The binder covers a mostly helical surface of a fungal (leotiomyceta) stress-response A/B barrel domain-containing protein, along with neighbouring strands and loops. This surface mixes acidic side chains, lysines and nonpolar patches.

Target: MSTKPIRRVTLFKIPTEEGQEQLLAKYRTLPQEALKDGAPYLLDIQAGKAFPDQRAQDFTLAVSTVFKNKEDMLFYDTECTGHAGIKKVAMAVHEGVMIVYFESIFD

Starting nanobody (VHH): EVQLVESGGGLVQAGGSLRLFCAASGFTIKDGLMSWLRQAPGKRREWVALIGARGRIDYADSVKDRFTISRDNAKNTVSLQMNSLKPEDTAIYFCARSDYGGFFFLDSAYDYWGQGTQVTVSS

Predicted starting complex, target first:
């Protein structure tokens, strides 16, 4: 019976500086806009530009999110209007998206 | 077992209307995210509209204010009312279900797909 949080890393390939800034602007307001039944539900959110590095494989923006459980992660992807706004911007500017989610061995 | 079947496609003059239907069997449509996507000849499939389990609705900018997605839970169907149709709306329209999540504009977000229904808008 695990009640560990679900941690998620999302990486974006966004080739233009303008696109990166547009998407980060949406992430900046996400803590206030991501609501479930009128209340904040994300346990944590971090976002930033990747430093240049050939090992980054052209990913230019990284996001870390933490959910209480998989149900909240599914809500984030399928119902959350705050996240929908981010995804609309991502749709316009990205050239690739990678998502990995996990339970941390330290939680 | 799990199936999605689209219907209602056809040939229509520009400015006309069509209503597409998506009938689901093997699962309950209201319990997850349902989308319409379309693929024009020679182009990538593109997302058109979605309806979430809690009734969230969203549209691609190119169809906003012309298309309306709705759900009939009693009939286990999703429909897409398409008004003010333009030749650029010509495409195969697909109904798709996401149980897993992800980015709604990526094909990888969807677990089940219908066969598609052709919509052709003539000028």
């Amino acid at each position: 019976m695990s009640t560990k949080p679900i941690r998620r890393v999302t990486l974006f390939k966004i080739p233009t500086e303008e696109g990166q800034e547009q998407l980060l602007a949406k992430y900046r307001t996400l803590p206030q806009e991501a609501l479930k039944d009128g209340a904040p539900y994300l346990l944590d959110i971090q976002a930033g530009k990747a430093f240049p590095d050939q090992r980054a494989q052209d990913f230019t923006l990284a996001v870390s999110t933490v959910f209480k459980n998989k149900e909240d992660m599914l809500f984030y992807d399928t119902e959350c209007t705050g996240h929908a706004g981010i995804k609309k911007v991502a749709m316009a500017v990205h050239e690739g998206v990678m998502i990995v989610y996990f339970e941390s061995i330290f939680d | 077992e799990v199936q999605l079947v689209e219907s209602g496609g056809g040939l229509v003059q520009a400015g006309g209307s069509l209503r597409l239907f998506c009938a689901a069997s093997g699962f309950t449509i209201k319990d997850g995210l349902m989308s319409w996507l379309r693929q024009a000849p020679g182009k990538r499939r593109e997302w058109v509209a979605l309806i979430g389990a809690r009734g969230r609705i969203d549209y691609a900018d190119s169809v906003k204010d012309r298309f309306t997605i709705s759900r009939d839970n009693a009939k286990n169907t999703v429909s897409l009312q398409m008004n003010s149709l333009k030749p650029e709306d010509t495409a195969i329209y697909f109904c798709a279900r996401s149980d897993y999540g992800g980015f709604f504009f990526l094909d990888s977000a969807y677990d089940y797909w219908g066969q598609g229904t052709q919509v052709t808008v003539s000028s």

Numbering runs sequentially along each chain and follows no antibody scheme. All structures and effects on binding described here come from computational prediction, not from experiment. Each candidate carries one new mutation and is compared with the reference, the best design so far.

G52T, in CDR2, makes the modelled interaction much stronger. Gly52 only grazes target Thr78 and Glu79, whereas threonine rests against Glu79 and hydrogen-bonds to it. Binder Arg56 gains a hydrogen bond to the Glu79 backbone, while binder Gly102 loses its backbone bond to target Asp77. A small hydroxyl-bearing side chain probably fills unused space while giving the glutamate a polar partner. This candidate becomes the reference.

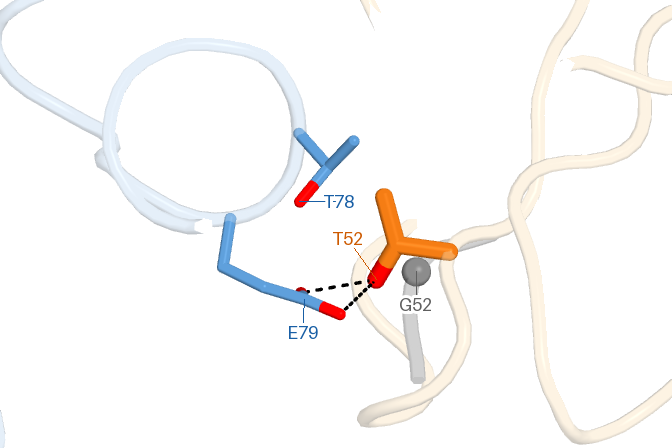
G52T beside target Thr78 and Glu79, with the old side chain in gray, the new one in orange and target residues in blue. These views use one predicted model apiece and draw its polar contacts as dashes; a bond that most other predictions lack is treated as absent in the text.

R56F, also in CDR2, is expected to hurt. Arginine hydrogen-bonds to the target backbone at Thr78 and Glu79. Phenylalanine cannot do so and lies against target Thr81 and Ala84 instead, while CDR3 loses contact with target Thr10 and some of its packing against Met91. The new nonpolar contacts apparently do not repay these losses, so Arg56 stays.

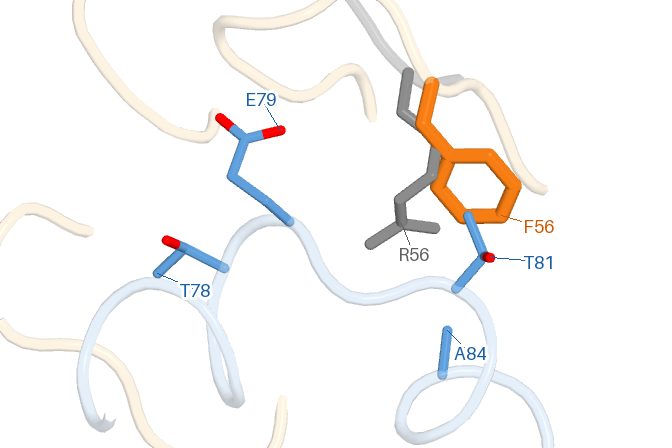
R56F with target Thr78, Glu79, Thr81 and Ala84.

With A53S in CDR2, predicted binding is essentially unchanged. Either residue hydrogen-bonds to target Glu79 through its main chain, which may explain why an added hydroxyl matters so little. The reference keeps alanine.

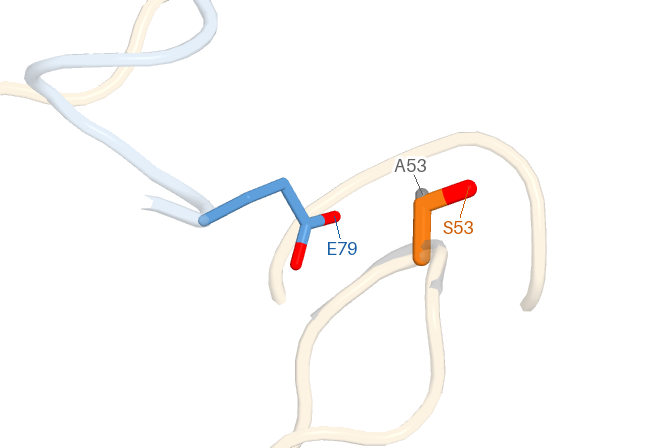
A53S next to target Glu79.

F105Y, in CDR3, gives a poorer predicted binder. Phe105 nestles among target Lys87, Ala90, Met91 and His94. Tyrosine adds a hydrogen bond to His94 but gives up Ala90. Binder Trp47 and Phe104 also part from target Met91, and binder Phe103 from target Thr10. Accommodating the hydroxyl seems to cost more in packing than its bond returns, and the mutation is dropped.

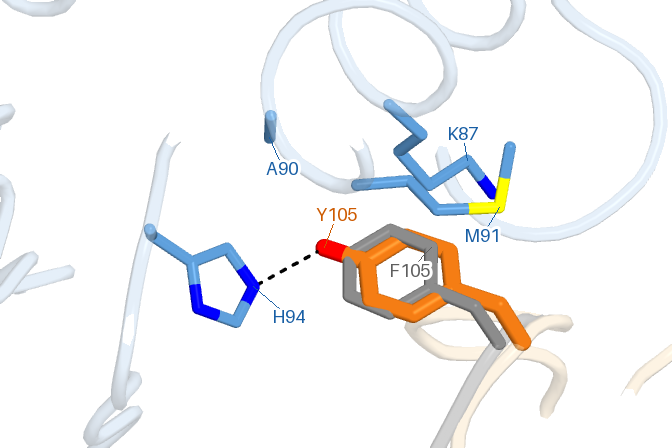
F105Y among target Lys87, Ala90, Met91 and His94.

F105H, at the same position, makes the modelled interaction much weaker. Histidine holds none of the phenylalanine's contacts steadily. Binder Phe103 picks up target Ala90 and Met91 but leaves Thr10, and binder Tyr59 loses its backbone bond to target Lys88. A smaller, more polar ring looks ill suited to this largely nonpolar patch. Phe105 stays.

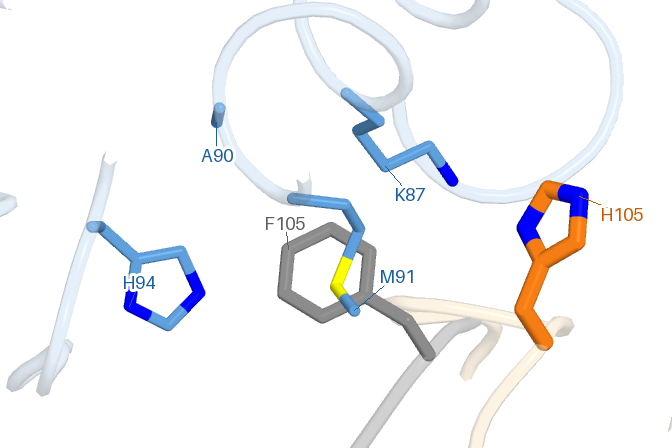
F105H among target Lys87, Ala90, Met91 and His94.

F104H, one position earlier in CDR3, is expected to help. Phe104 lies against target Lys87, Lys88 and Met91, while histidine only brushes Lys87 and Met91. Binder Gly102 regains its backbone bond to target Asp77. However, binder Asp58 and Tyr59 lose their respective salt bridge and backbone bond to target Lys88, and binder Arg56 loses its bond to the target Glu79 backbone. The contacts alone do not explain the gain. This candidate, carrying G52T and F104H, is the new reference.

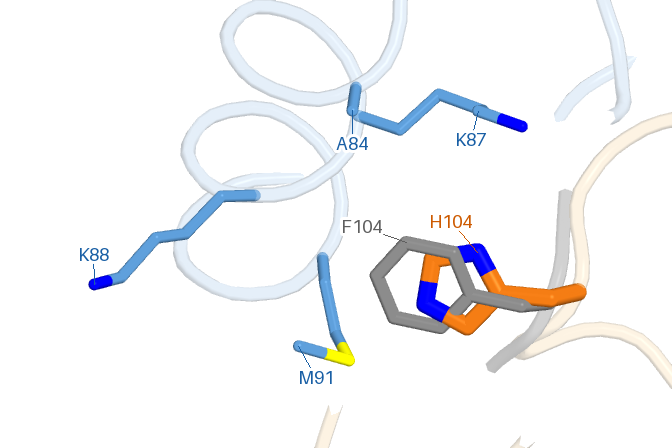
F104H with target Ala84, Lys87, Lys88 and Met91.

G102E, in CDR3, yields a far poorer predicted binder. The glycine's backbone bond to target Asp77 disappears, and glutamate makes only glancing contact with target Asp77, Lys87 and Ile99. Repulsion from the aspartate may contribute, but the loop may simply need glycine's small size or flexibility here. The reference is unchanged.

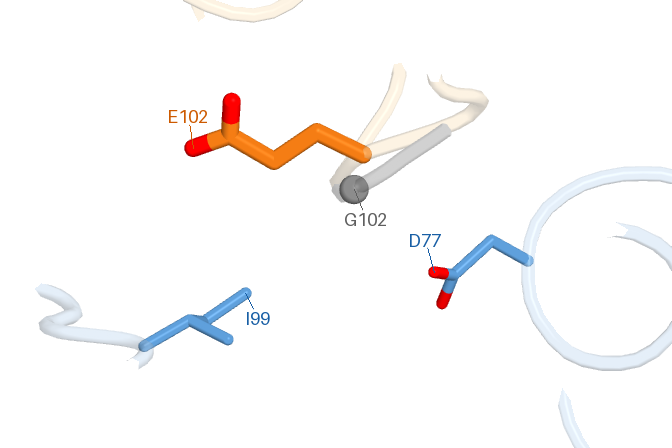
G102E near target Asp77 and Ile99.

The modelled interaction gets much weaker with F103D, also in CDR3. Phe103 reaches from target His83 and Lys87 on the helix to Thr10, Phe12, Val97 and Ile99 on the strands. With aspartate, the prediction settles on no reliable arrangement, so new contacts cannot be read. The likely cause is that a short, charged side chain cannot fill a mostly hydrophobic pocket and is costly to strip of water. Phe103 is kept.

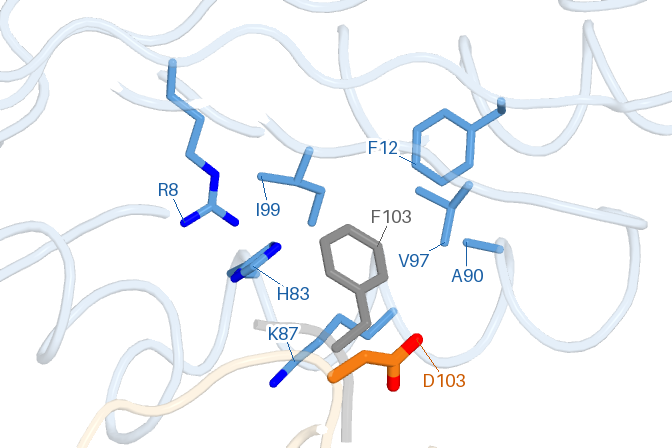
F103D with target Arg8, Phe12, His83, Lys87, Ala90, Val97 and Ile99.

H104Y, in CDR3, is expected to hurt. Tyrosine leans on target Lys87 more fully than histidine does, and the links from binder Asp58 and Tyr59 to target Lys88 return. The bond from binder Gly102 to target Asp77 shifts to that residue's backbone. Histidine outranks both phenylalanine and tyrosine here, perhaps because a smaller ring lets the loop seat better, though the contacts do not establish this. His104 remains.

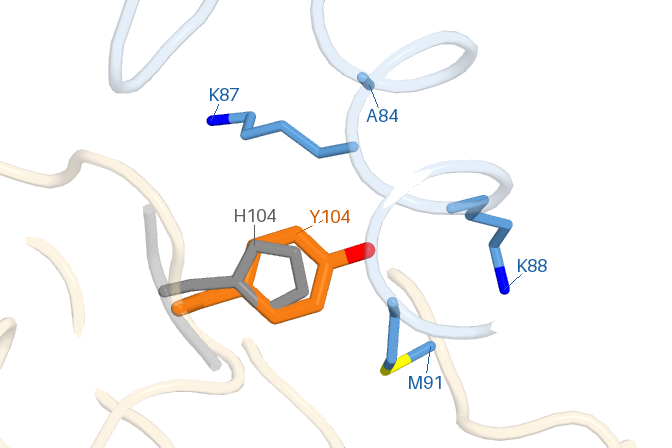
H104Y with target Ala84, Lys87, Lys88 and Met91.

A53S, now tried alongside His104, again leaves the modelled interaction about the same. The main-chain bond from this CDR2 position to target Glu79 persists, and the hydroxyl finds no new partner on the target. Serine is not carried forward.

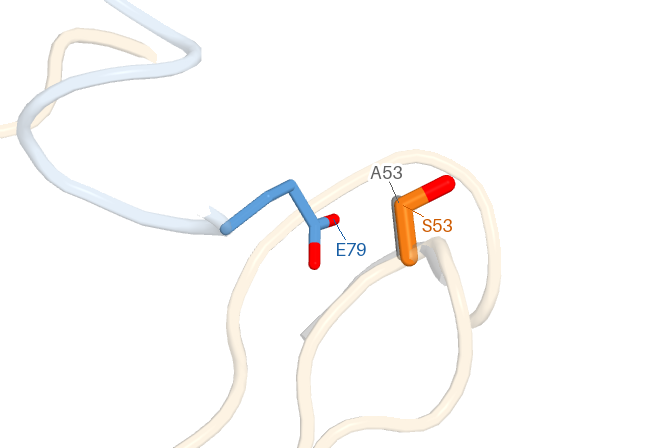
A53S and target Glu79.

In CDR1, L33T makes a poorer predicted binder. Leucine sits against target Thr78, which the shorter threonine hardly reaches. No other contact changes, suggesting that leucine's nonpolar reach is what counts. The reference retains Leu33.

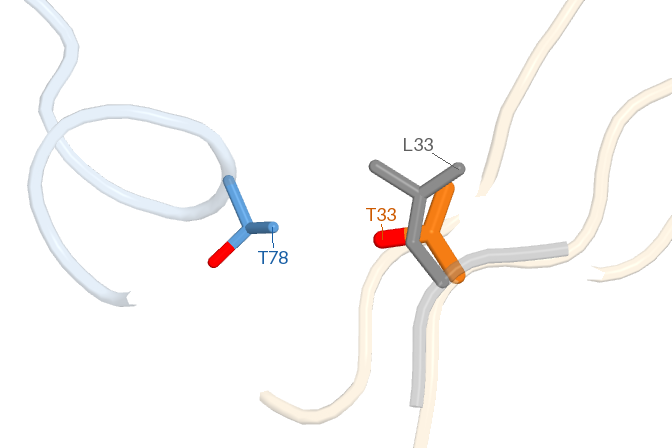
L33T beside target Thr78.

G102N, in CDR3, is expected to hurt a great deal. Like glutamate, asparagine loses the backbone bond to target Asp77 and merely skims Asp77, Lys87 and Ile99. Because it is neutral, charge cannot account for both results. Limited room, or a backbone shape that favors glycine, fits them better. Gly102 stays.

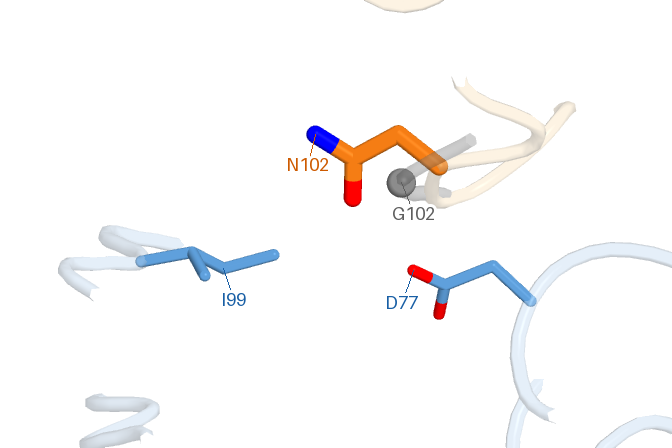
G102N near target Asp77 and Ile99.

F105E, in CDR3, greatly weakens the modelled interaction. Of the ring's contacts with target Lys87, Ala90, Met91 and His94, only a faint one with Met91 survives. Among other changes, the binder framework loses Trp47's contact with target Met91 and Asp61's salt bridge to target Lys88. Together with tyrosine and histidine, this suggests that the patch wants a hydrophobic ring, despite the nearby lysine. Phe105 is retained.

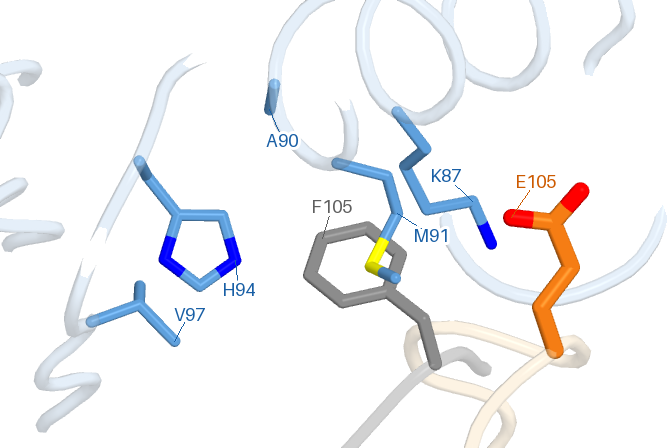
F105E among target Lys87, Ala90, Met91, His94 and Val97.

Y100R, in CDR3, gives a better predicted binder. Tyrosine lightly touches target Leu74 and Asp77, and arginine only grazes Leu74. A positive charge may suit the acidic surface around Asp77, but no salt bridge appears, so the contacts leave the gain unexplained. Y100R joins G52T and F104H in the reference.

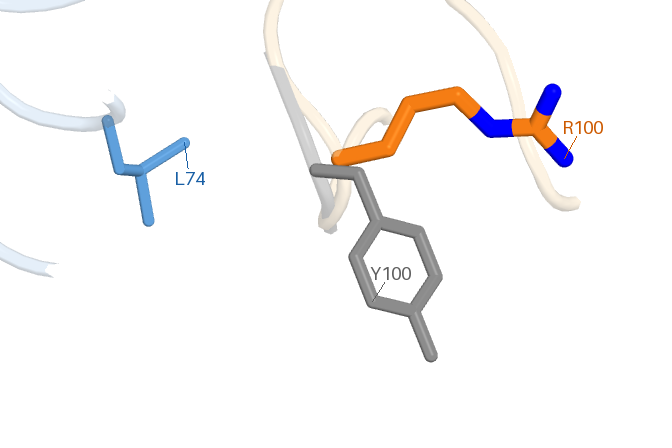
Y100R beside target Leu74.

With R54D in CDR2, the modelled interaction gets far weaker. Arg54 forms a salt bridge with target Asp37 and lies along target Phe75 and Glu79. Aspartate keeps only the main-chain bond to Glu79 and places a negative charge near that glutamate. Binder Thr52 also loses its packing against Glu79, and binder Arg56 its bond to the target Thr78 backbone. Reversed charge and lost length probably both contribute. Arg54 stays.

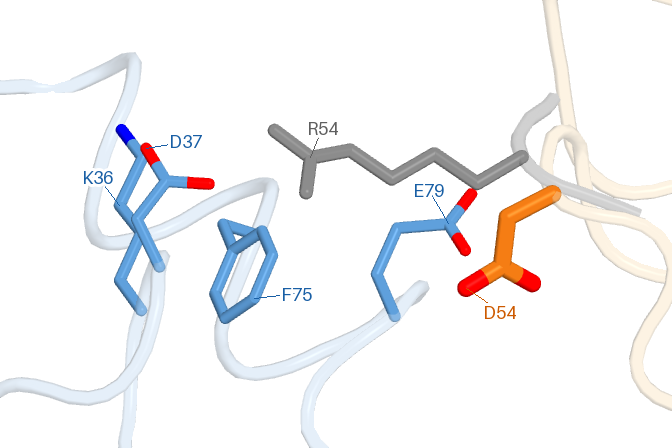
R54D with target Lys36, Asp37, Phe75 and Glu79.

G101R, in CDR3, produces a much poorer predicted binder. Glycine scarcely meets target Leu74 and Asp77, while arginine presses against both and against target Met73. Added contact does not explain the decline, though a bulky side chain might strain the loop. The mutation is set aside.

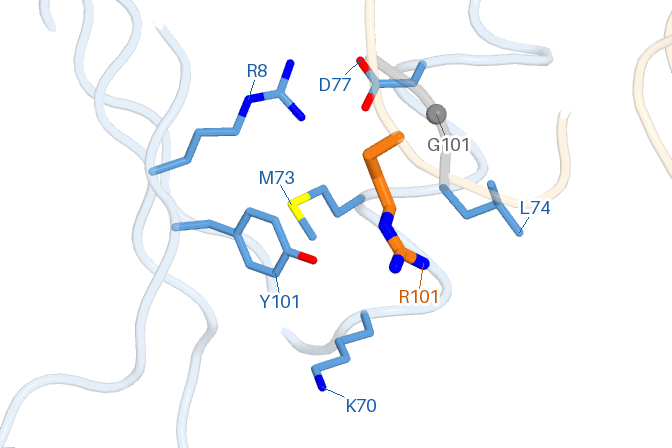
G101R with target Arg8, Lys70, Met73, Leu74, Asp77 and Tyr101.

G101N, at the same position, is expected to hurt badly. Asparagine rests on target Met73 in place of the glycine's light contacts with Leu74 and Asp77. Since a long charged residue and a shorter neutral one both fare poorly, the loop probably depends on glycine's compactness or backbone freedom. Binder Gly101 is kept.

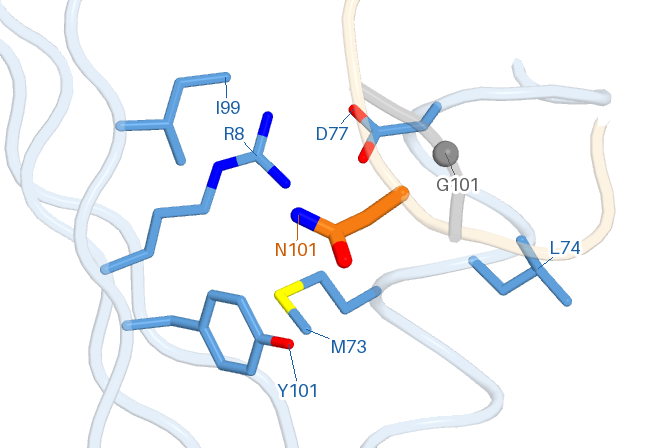
G101N with target Arg8, Met73, Leu74, Asp77, Ile99 and Tyr101.

The best design overall carries G52T, Y100R and F104H. It is a far better predicted binder than the starting nanobody, and its interface is modelled with confidence.

Final nanobody: EVQLVESGGGLVQAGGSLRLFCAASGFTIKDGLMSWLRQAPGKRREWVALITARGRIDYADSVKDRFTISRDNAKNTVSLQMNSLKPEDTAIYFCARSDRGGFHFLDSAYDYWGQGTQVTVSS

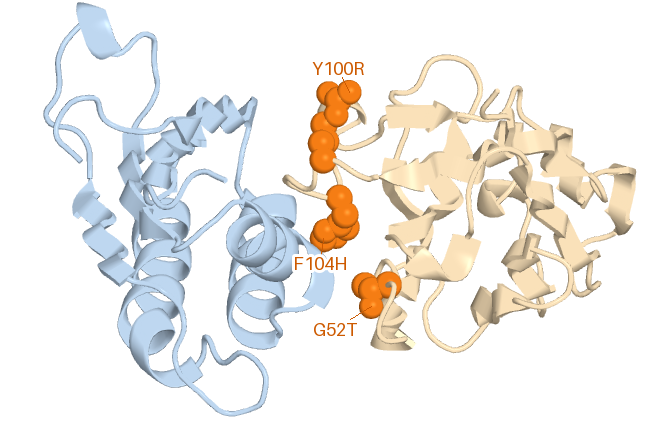
The whole final complex, with the target in pale blue, the binder in pale orange and the side chains that differ from the start as orange spheres.

Against this target, the predictions favor hydrophobic anchors in CDR3 paired with a polar grip from CDR2. Binder Phe103 fills the pocket between helix and strands, and binder Phe105 covers the patch around target Ala90 and Met91. In CDR2, they favor a small hydrogen-bonding threonine at 52 for target Glu79, an arginine at 54 for target Asp37, and another at 56 for the target backbone at Thr78. Binder position 53 works through its main chain and accepts alanine or serine, while leucine at 33 supplies the reach to target Thr78. Arginine at binder position 100 and histidine at 104 are preferred despite making little direct contact.

The predictions argue against replacing binder Gly101 or Gly102, putting an acid at 54 or 103, making 105 more polar, or trading the hydrogen bonding of Arg56 for a nonpolar ring. Extra contact is not enough to justify a larger side chain: at binder positions 101 and 104, the residue that touches the target least gives the better predicted binder.